Nanobody mutations against a DUF1330 domain protein

The site on this DUF1330 domain-containing protein from Hyphomicrobiales offered few large side chains to grip. Much of it was helical surface made of alanine, serine and glycine, interspersed with larger hydrophobic residues, several glutamates and an arginine on a strand. A binder had to fit closely against small residues while accommodating charges of both signs.

Target sequence: MPALVIAEVRPRAAEKLGEYSAAAASTIAAFGGEFVHRGKFVEALSGSTTGHGLGIIRFPDLQAAKDWFMSPEYQAIAPLREEAADMSFRLYEVAG

Starting nanobody (VHH): QVQLVESGGGLVQAGGSLRLSCAASGFTYRIVIMGWYRQAPGKQRELVAAILRKGFTIYADFVEGRFTISRGNAKNTVYLQMNSLSVEDTAVYYCATIELLDYWDFKMYWGQGTQVTVSS

Backbone model:
Amino acid sequence: MPALVIAEVRPRAAEKLGEYSAAAASTIAAFGGEFVHRGKFVEALSGSTTGHGLGIIRFPDLQAAKDWFMSPEYQAIAPLREEAADMSFRLYEVAG
Amino acid sequence: QVQLVESGGGLVQAGGSLRLSCAASGFTYRIVIMGWYRQAPGKQRELVAAILRKGFTIYADFVEGRFTISRGNAKNTVYLQMNSLSVEDTAVYYCATIELLDYWDFKMYWGQGTQVTVSS
Repeated sequence: MPALVIAEVRPRAAEKLGEYSAAAASTIAAFGGEFVHRGKFVEALSGSTTGHGLGIIRFPDLQAAKDWFMSPEYQAIAPLREEAADMSFRLYEVAG
Repeated sequence: QVQLVESGGGLVQAGGSLRLSCAASGFTYRIVIMGWYRQAPGKQRELVAAILRKGFTIYADFVEGRFTISRGNAKNTVYLQMNSLSVEDTAVYYCATIELLDYWDFKMYWGQGTQVTVSS
């Protein structure tokens, strides 16, 4: 069953966020993942939200997503991630 | 037109060394990452090594200190020095680059690949 990782991103430094995003994409590809969509926040249609950038990443399965997130390759860019933005990551399994 | 020119692949005996090179051109914006991936028949493509503009490097665990990624003096050139090669390193090696257009807008480009074959 495929998995989705949803990233919610509040930029701190736009240039560093670009560098992080590119580095993350490299590590994602190594685990069979790929960005399905990337989005910038426009507005809330209802409700209260911090409203920040959106990344949607698809992996072949839950294990690939977990392996990617915990990988030495990805963890090595965590300091760049922290300089670049506040991020939260949520893992979903999609119906298959 | 974006172009990635790879060289340095070939046949080598186990325990030997190869140096791969990649030169990238034709980008409109800034290249922020250059790197190498490999794919053996019937396997998924996997990261070997990557280097960011500021020199930060990423290596896959299987490299185990045997390979070194570095920048060339020429703009947008990257090398992979591969030492202590084993039969398990046999694969097509791809150069890859990421062009950054905006913090959330980037493109990943792949080279044609270069065959590395390690004989026992």

All structures and outcomes here were predicted by computation, and none was measured in an assay. Numbering runs sequentially along each chain, without an antibody scheme. Each step mutated the template, the best nanobody so far, and was compared with it. The starting design could not be placed reliably on the target, so its contacts were unknown.

Step 1. Serine went in place of Lys54 in CDR2. Computed binding was about unchanged, and the template was kept. Removing the positive charge left the binding mode unresolved.

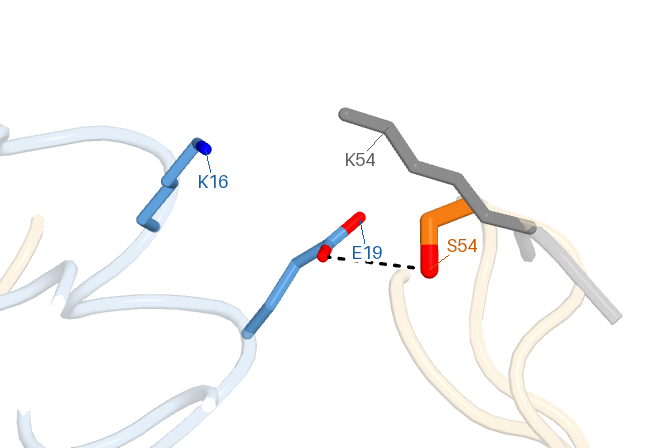
Serine (orange) in place of Lys54 (gray), with target Lys16 and Glu19 (blue). The close-ups each come from a single predicted structure, whose polar contacts are dashed; some don't hold up in repeat predictions, and the text doesn't count them.

Step 2. Arginine was tried in place of the same Lys54. The mutation was predicted to be harmless but no help, so lysine stayed. A different cationic group gave no clearer picture of the complex.

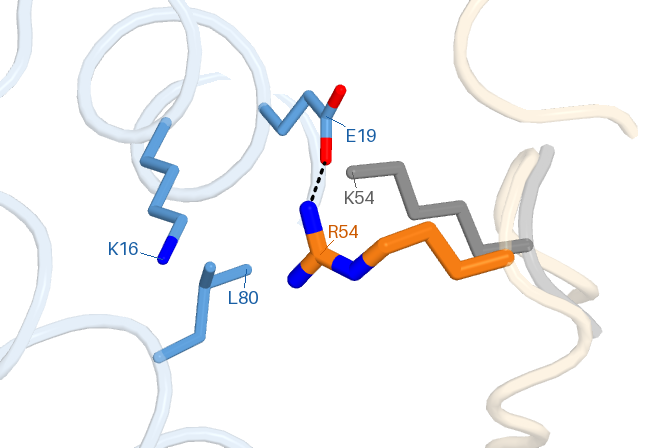
Arginine in place of Lys54, with target Lys16, Glu19 and Leu80.

Step 3. CDR3 received histidine in place of Leu100. Predicted affinity was lower, and the mutation was dropped. There was no dependable model to show what the more polar ring did.

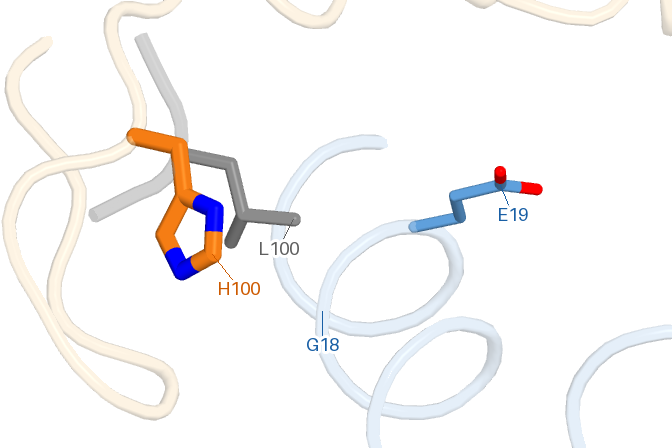
Histidine in place of Leu100, with target Gly18 and Glu19.

Step 4. Tryptophan in place of Asp102 exchanged a small CDR3 acid for a large aromatic. This was expected to hurt, and aspartate stayed. The complex remained too uncertain to suggest why.

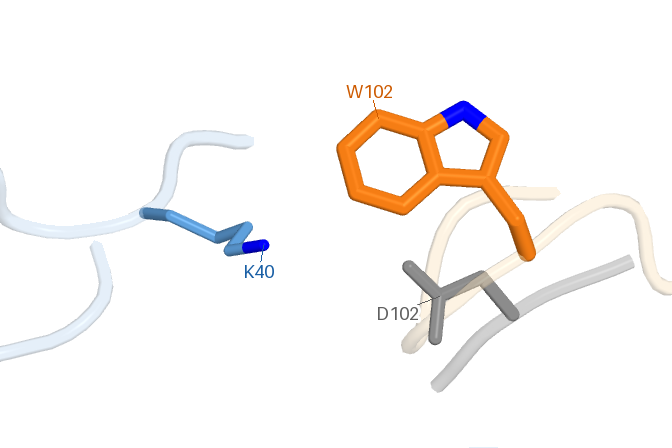
Tryptophan in place of Asp102, with target Lys40.

Step 5. Serine went in place of Leu100. The variant was a poorer predicted binder and was set aside. No contacts could be assigned, though the results for serine and histidine together hinted that leucine's aliphatic character mattered.

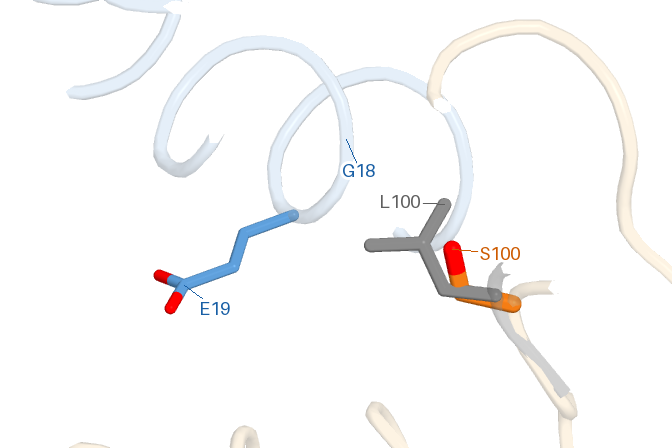
Serine in place of Leu100, with target Gly18 and Glu19.

Step 6. Leucine in place of Ile98 moved the branch point of a CDR3 side chain. Computed binding went down, and isoleucine was retained. The orientation was still unsettled, but the equal size of the two residues pointed to shape as the cause.

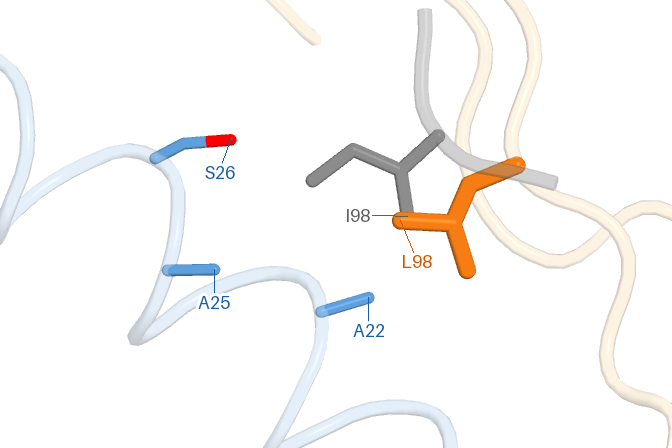
Leucine in place of Ile98, with target Ala22, Ala25 and Ser26.

Step 7. CDR3 received threonine in place of Tyr103. Predicted affinity was higher, and this became the template. The nanobody now had a well-defined position, with Thr103 against target Ala14 and Leu17. A shorter side chain may have let the loop settle where a tyrosine ring could not.

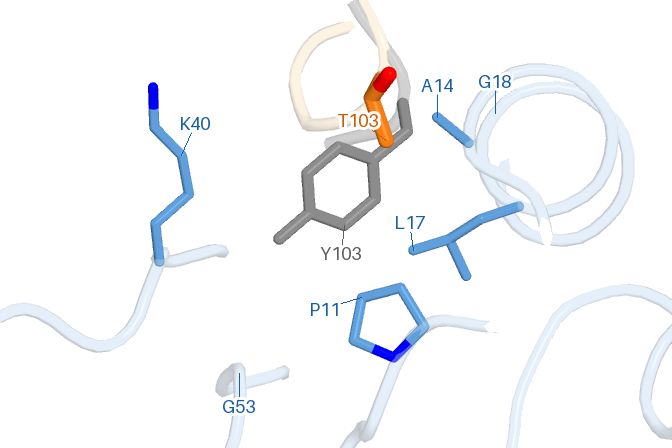
Threonine in place of Tyr103, with target residues including Ala14, Leu17 and Gly18.

Step 8. Arginine went in place of Leu100, which lay against target Gly18. The mutation was predicted to be very harmful and was discarded. The defined binding mode disappeared. Glycine leaves the helix backbone exposed, and leucine probably covered that spot better than a long, charged chain could.

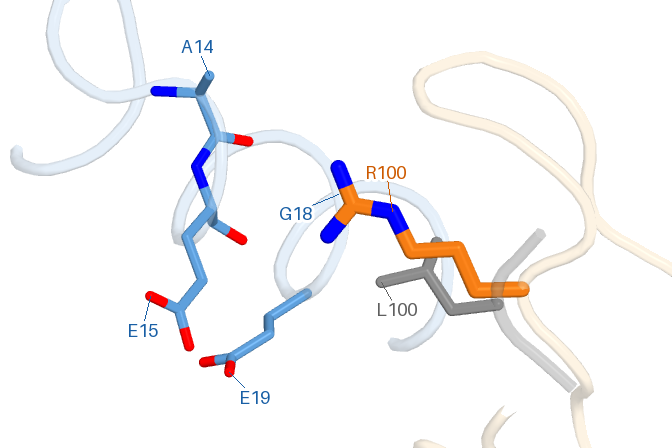
Arginine in place of Leu100, overlaid on the template's pose, with target Ala14, Glu15, Gly18 and Glu19.

Step 9. This step combined valine in place of Phe56, phenylalanine in place of Trp104 and aspartate in place of Phe106. In CDR2, Phe56 had touched target Ile77. In CDR3, Trp104 had contacted target Val9, Pro11, Leu17, Gly39, Lys40 and Gly53, with a backbone hydrogen bond to Arg38, while Phe106 had covered target Ser21, Ala22, Ala25, Phe35 and Arg38. Computed binding fell steeply, and the template stood. No reliable complex remained, plausibly because so much nonpolar surface was removed, although no single mutation could be blamed.

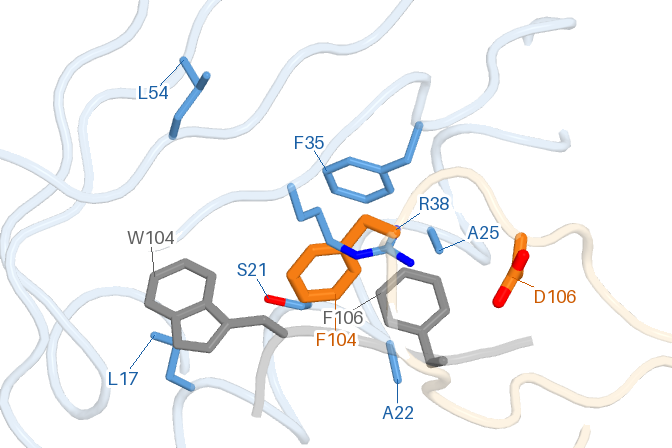
Phenylalanine in place of Trp104 and aspartate in place of Phe106, overlaid on the template's pose, with target residues including Leu17, Phe35 and Arg38.

Step 10. Valine went in place of Ile58 in CDR2, tryptophan in place of Leu100 and leucine in place of Phe106. The old residues had touched, respectively, target Glu73 and Ile77, Gly18, and the patch around Ser21 and Arg38. The variant was a far poorer predicted binder and was dropped. It could not be positioned with confidence, and the three effects could not be separated.

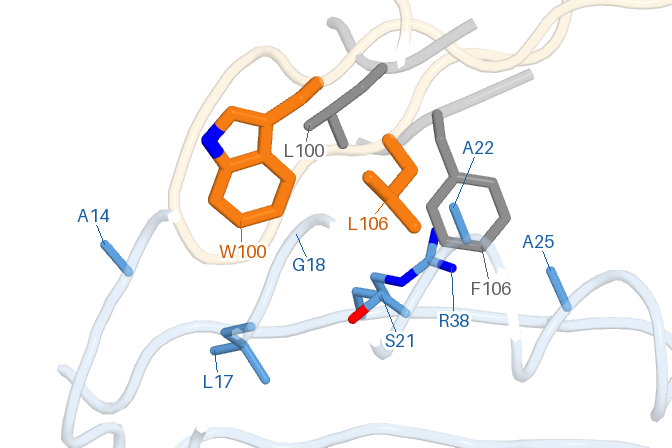
Leucine in place of Phe106 and tryptophan in place of Leu100, with target residues including Gly18, Ser21 and Arg38.

Step 11. CDR1 received alanine in place of Val32 and leucine in place of Ile33, and CDR3 valine in place of Ile98. Val32 had only grazed target Ala22, both isoleucines had rested on it, and Ile33 had also met target Ala23. Computed binding went up sharply, and all three mutations entered the template. These contacts persisted and Leu33 additionally reached target Ser26, although Trp104 lost target Gly39 and Phe106 lost target Ala22. Trimming and reshaping the cluster may have seated it better on the helix, but the credit belonged to the set.

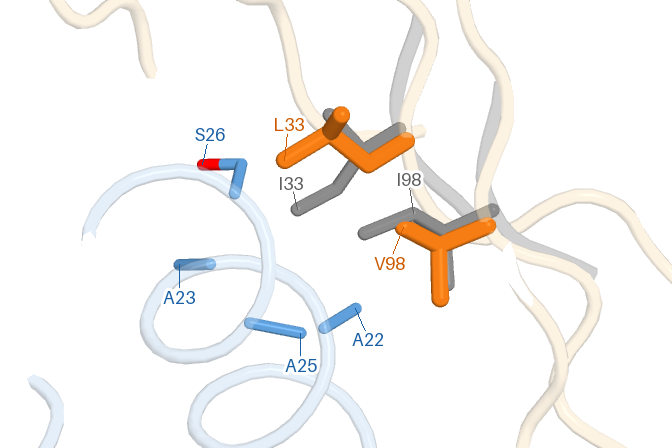
Leucine in place of Ile33 and valine in place of Ile98, with target Ala22, Ala23, Ala25 and Ser26.

Step 12. Tyrosine went in place of Leu52 in CDR2, isoleucine in place of Leu100 and leucine in place of Phe106. Leu52 had sat on target Ala23, Leu100 on Gly18, and Phe106 on Ser21, Ala25, Phe35 and Arg38. Predicted affinity was much lower, and none was kept. Tyr52 and Ile100 held the same partners, but Leu106 reached only Ser21 and Arg38. Phe56 also left target Ile77, and the binder's Asp105 lost its salt bridge to Arg38, suggesting that the combination had shifted the fit more widely.

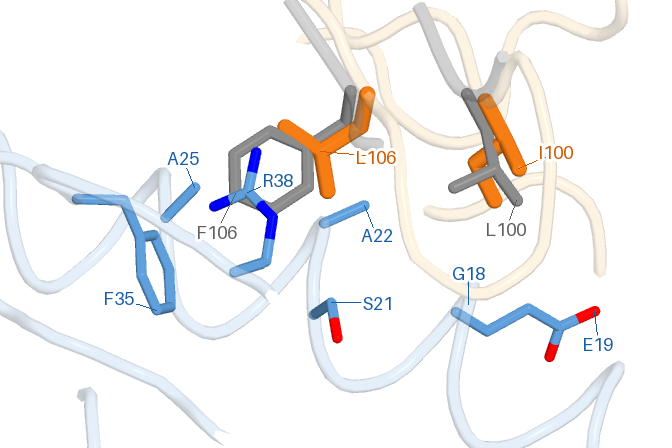
Leucine in place of Phe106 and isoleucine in place of Leu100, with target residues including Gly18, Ser21 and Arg38.

Step 13. Aspartate alone went in place of Phe106, whose ring had stretched from the target helix to Phe35 and Arg38. This was expected to hurt, and the template stayed. Asp106 hydrogen-bonded to target Ser21 and formed a salt bridge with Arg38, but that arginine lost its bonds to Asp105 and the Trp104 backbone. The new charge apparently competed with its neighbours and did not repay the lost packing.

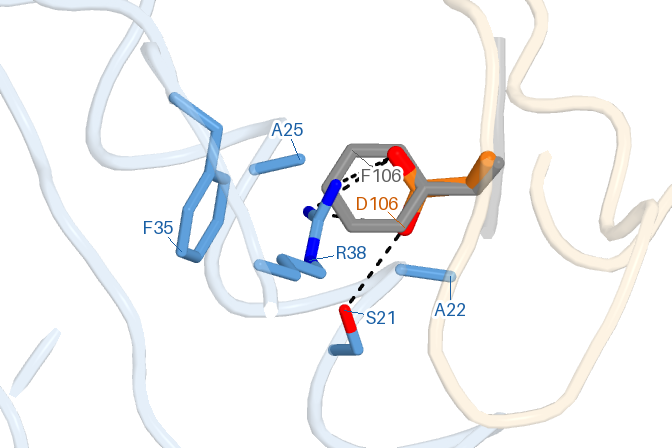
Aspartate in place of Phe106, with target residues including Ser21, Phe35 and Arg38.

Step 14. Histidine in place of Leu52 and asparagine in place of Arg53 accompanied glutamate in place of Phe106. Leu52 had touched target Ala23, Arg53 had formed a salt bridge with target Glu19, and Phe106 had covered the patch beside target Arg38. Computed binding dropped greatly, and the set was discarded. His52 lay against Glu19, Asn53 had no lasting partner, and Glu106 bonded to target Ser21 and Arg38 while touching Ala25. Phe56 and Trp104 altered their packing, and Asp105 lost its salt bridge. Disrupted charge pairing may have contributed, but no mutation was isolated.

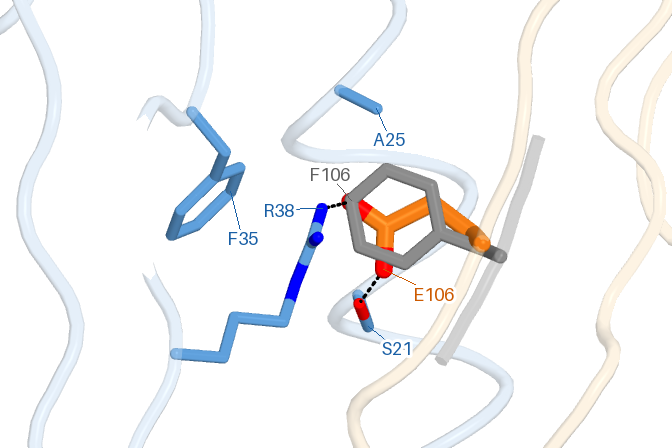
Glutamate in place of Phe106, with target Ser21, Ala25, Phe35 and Arg38.

Step 15. Aspartate went in place of Thr103, which had touched target Ala14 and Leu17 and hydrogen-bonded to the Ala14 backbone. Predicted affinity was about the same, so threonine stayed. Asp103 still met Ala14 and made a main-chain hydrogen bond with target Gly18, which perhaps offset the lost contacts.

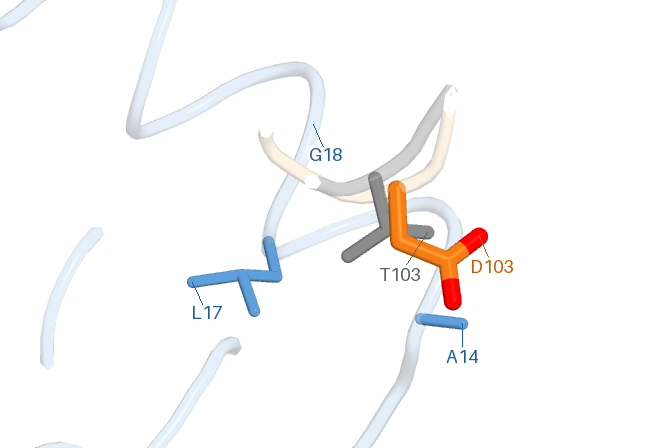
Aspartate in place of Thr103, with target Ala14, Leu17 and Gly18.

Step 16. CDR3 received asparagine in place of Asp105, the salt-bridge partner of target Arg38. The mutation was predicted to be harmless, with no gain to carry forward. Asn105 only brushed the arginine. The salt bridge therefore seemed to add little, as often happens when charges must shed water to pair.

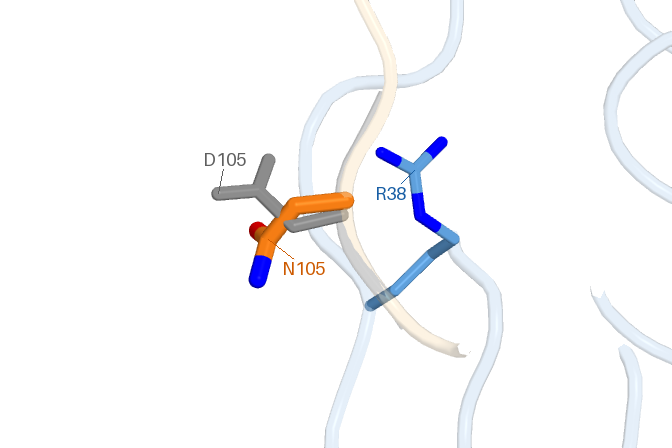
Asparagine in place of Asp105, with target Arg38.

Step 17. Tyrosine alone went in place of Leu52, which rested on target Ala23. The variant was a much poorer predicted binder, and leucine stayed. No trustworthy arrangement emerged, possibly because the ring was too bulky so near the helix. This mutation could have accounted for much of the loss in step 12.

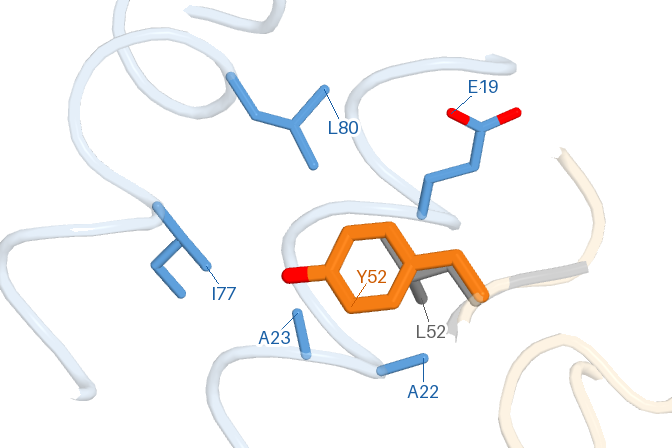
Tyrosine in place of Leu52, with target residues including Glu19, Ala23 and Ile77.

Step 18. Threonine went in place of Phe106, which contacted target Ser21, Ala25, Phe35 and Arg38. Computed binding went up, and the mutation was kept. Thr106 lay against Ser21 and hydrogen-bonded to Arg38. Nearby, Val98 gained target Ala25, Thr103 gained a main-chain hydrogen bond with target Gly18, and Trp104 exchanged target Gly53 for Leu54. A small, neutral side chain probably let the loop sit closer and, unlike aspartate, engaged Arg38 without displacing its other partners.

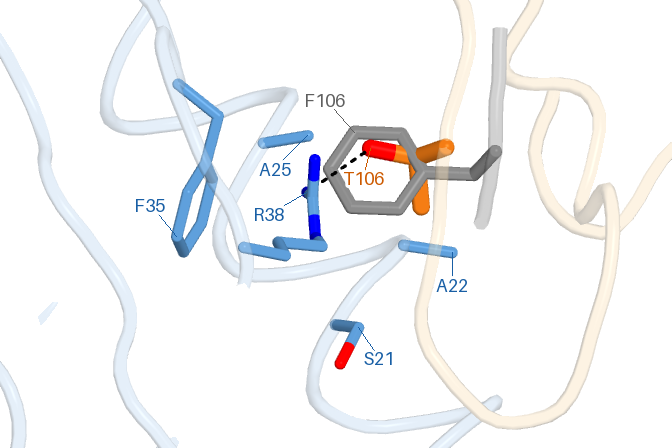
Threonine in place of Phe106, with target residues including Ser21, Ala25 and Arg38.

The best design overall came from step 18 and differed from the start by carrying Ala32, Leu33, Val98, Thr103 and Thr106. It was a far better predicted binder, with a confidently modelled interface.

Final sequence: QVQLVESGGGLVQAGGSLRLSCAASGFTYRIALMGWYRQAPGKQRELVAAILRKGFTIYADFVEGRFTISRGNAKNTVYLQMNSLSVEDTAVYYCATVELLDTWDTKMYWGQGTQVTVSS

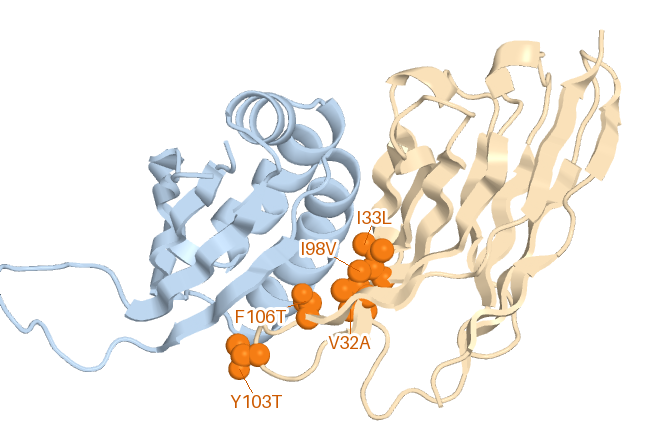
The final complex, with the target pale blue, the nanobody pale orange and the side chains that differ from the start as orange spheres.

The predictions favored modest aliphatic side chains along the target helix from Gly18 to Ser26, supplied by the binder's Leu33, Leu52, Val98 and Leu100. In CDR3 they favored a short polar residue at 103 and neutral threonine at 106, facing target Arg38. Between these, Trp104 lay against target Val9, Leu17, Arg38 and Leu54, although it was never mutated alone.

Phe56 and Ile58 covered target Ile77, and framework residues such as Tyr37, Leu47 and Trp110 widened the interface, but their individual worth was not tested. Salt bridges were weaker guides: Asp105 could lose its charge at little predicted cost, and Lys54, which finally paired with target Glu15 and Glu19, was varied only before a binding mode had emerged.

The predictions argued against tyrosine at 52 or 103, leucine at 98, polar or charged residues at 100, aspartate at 106, and changing several aromatic contacts at once. Overall, they favored a close fit of compact side chains on the helix, with uncharged hydrogen bonding beside the target's arginine.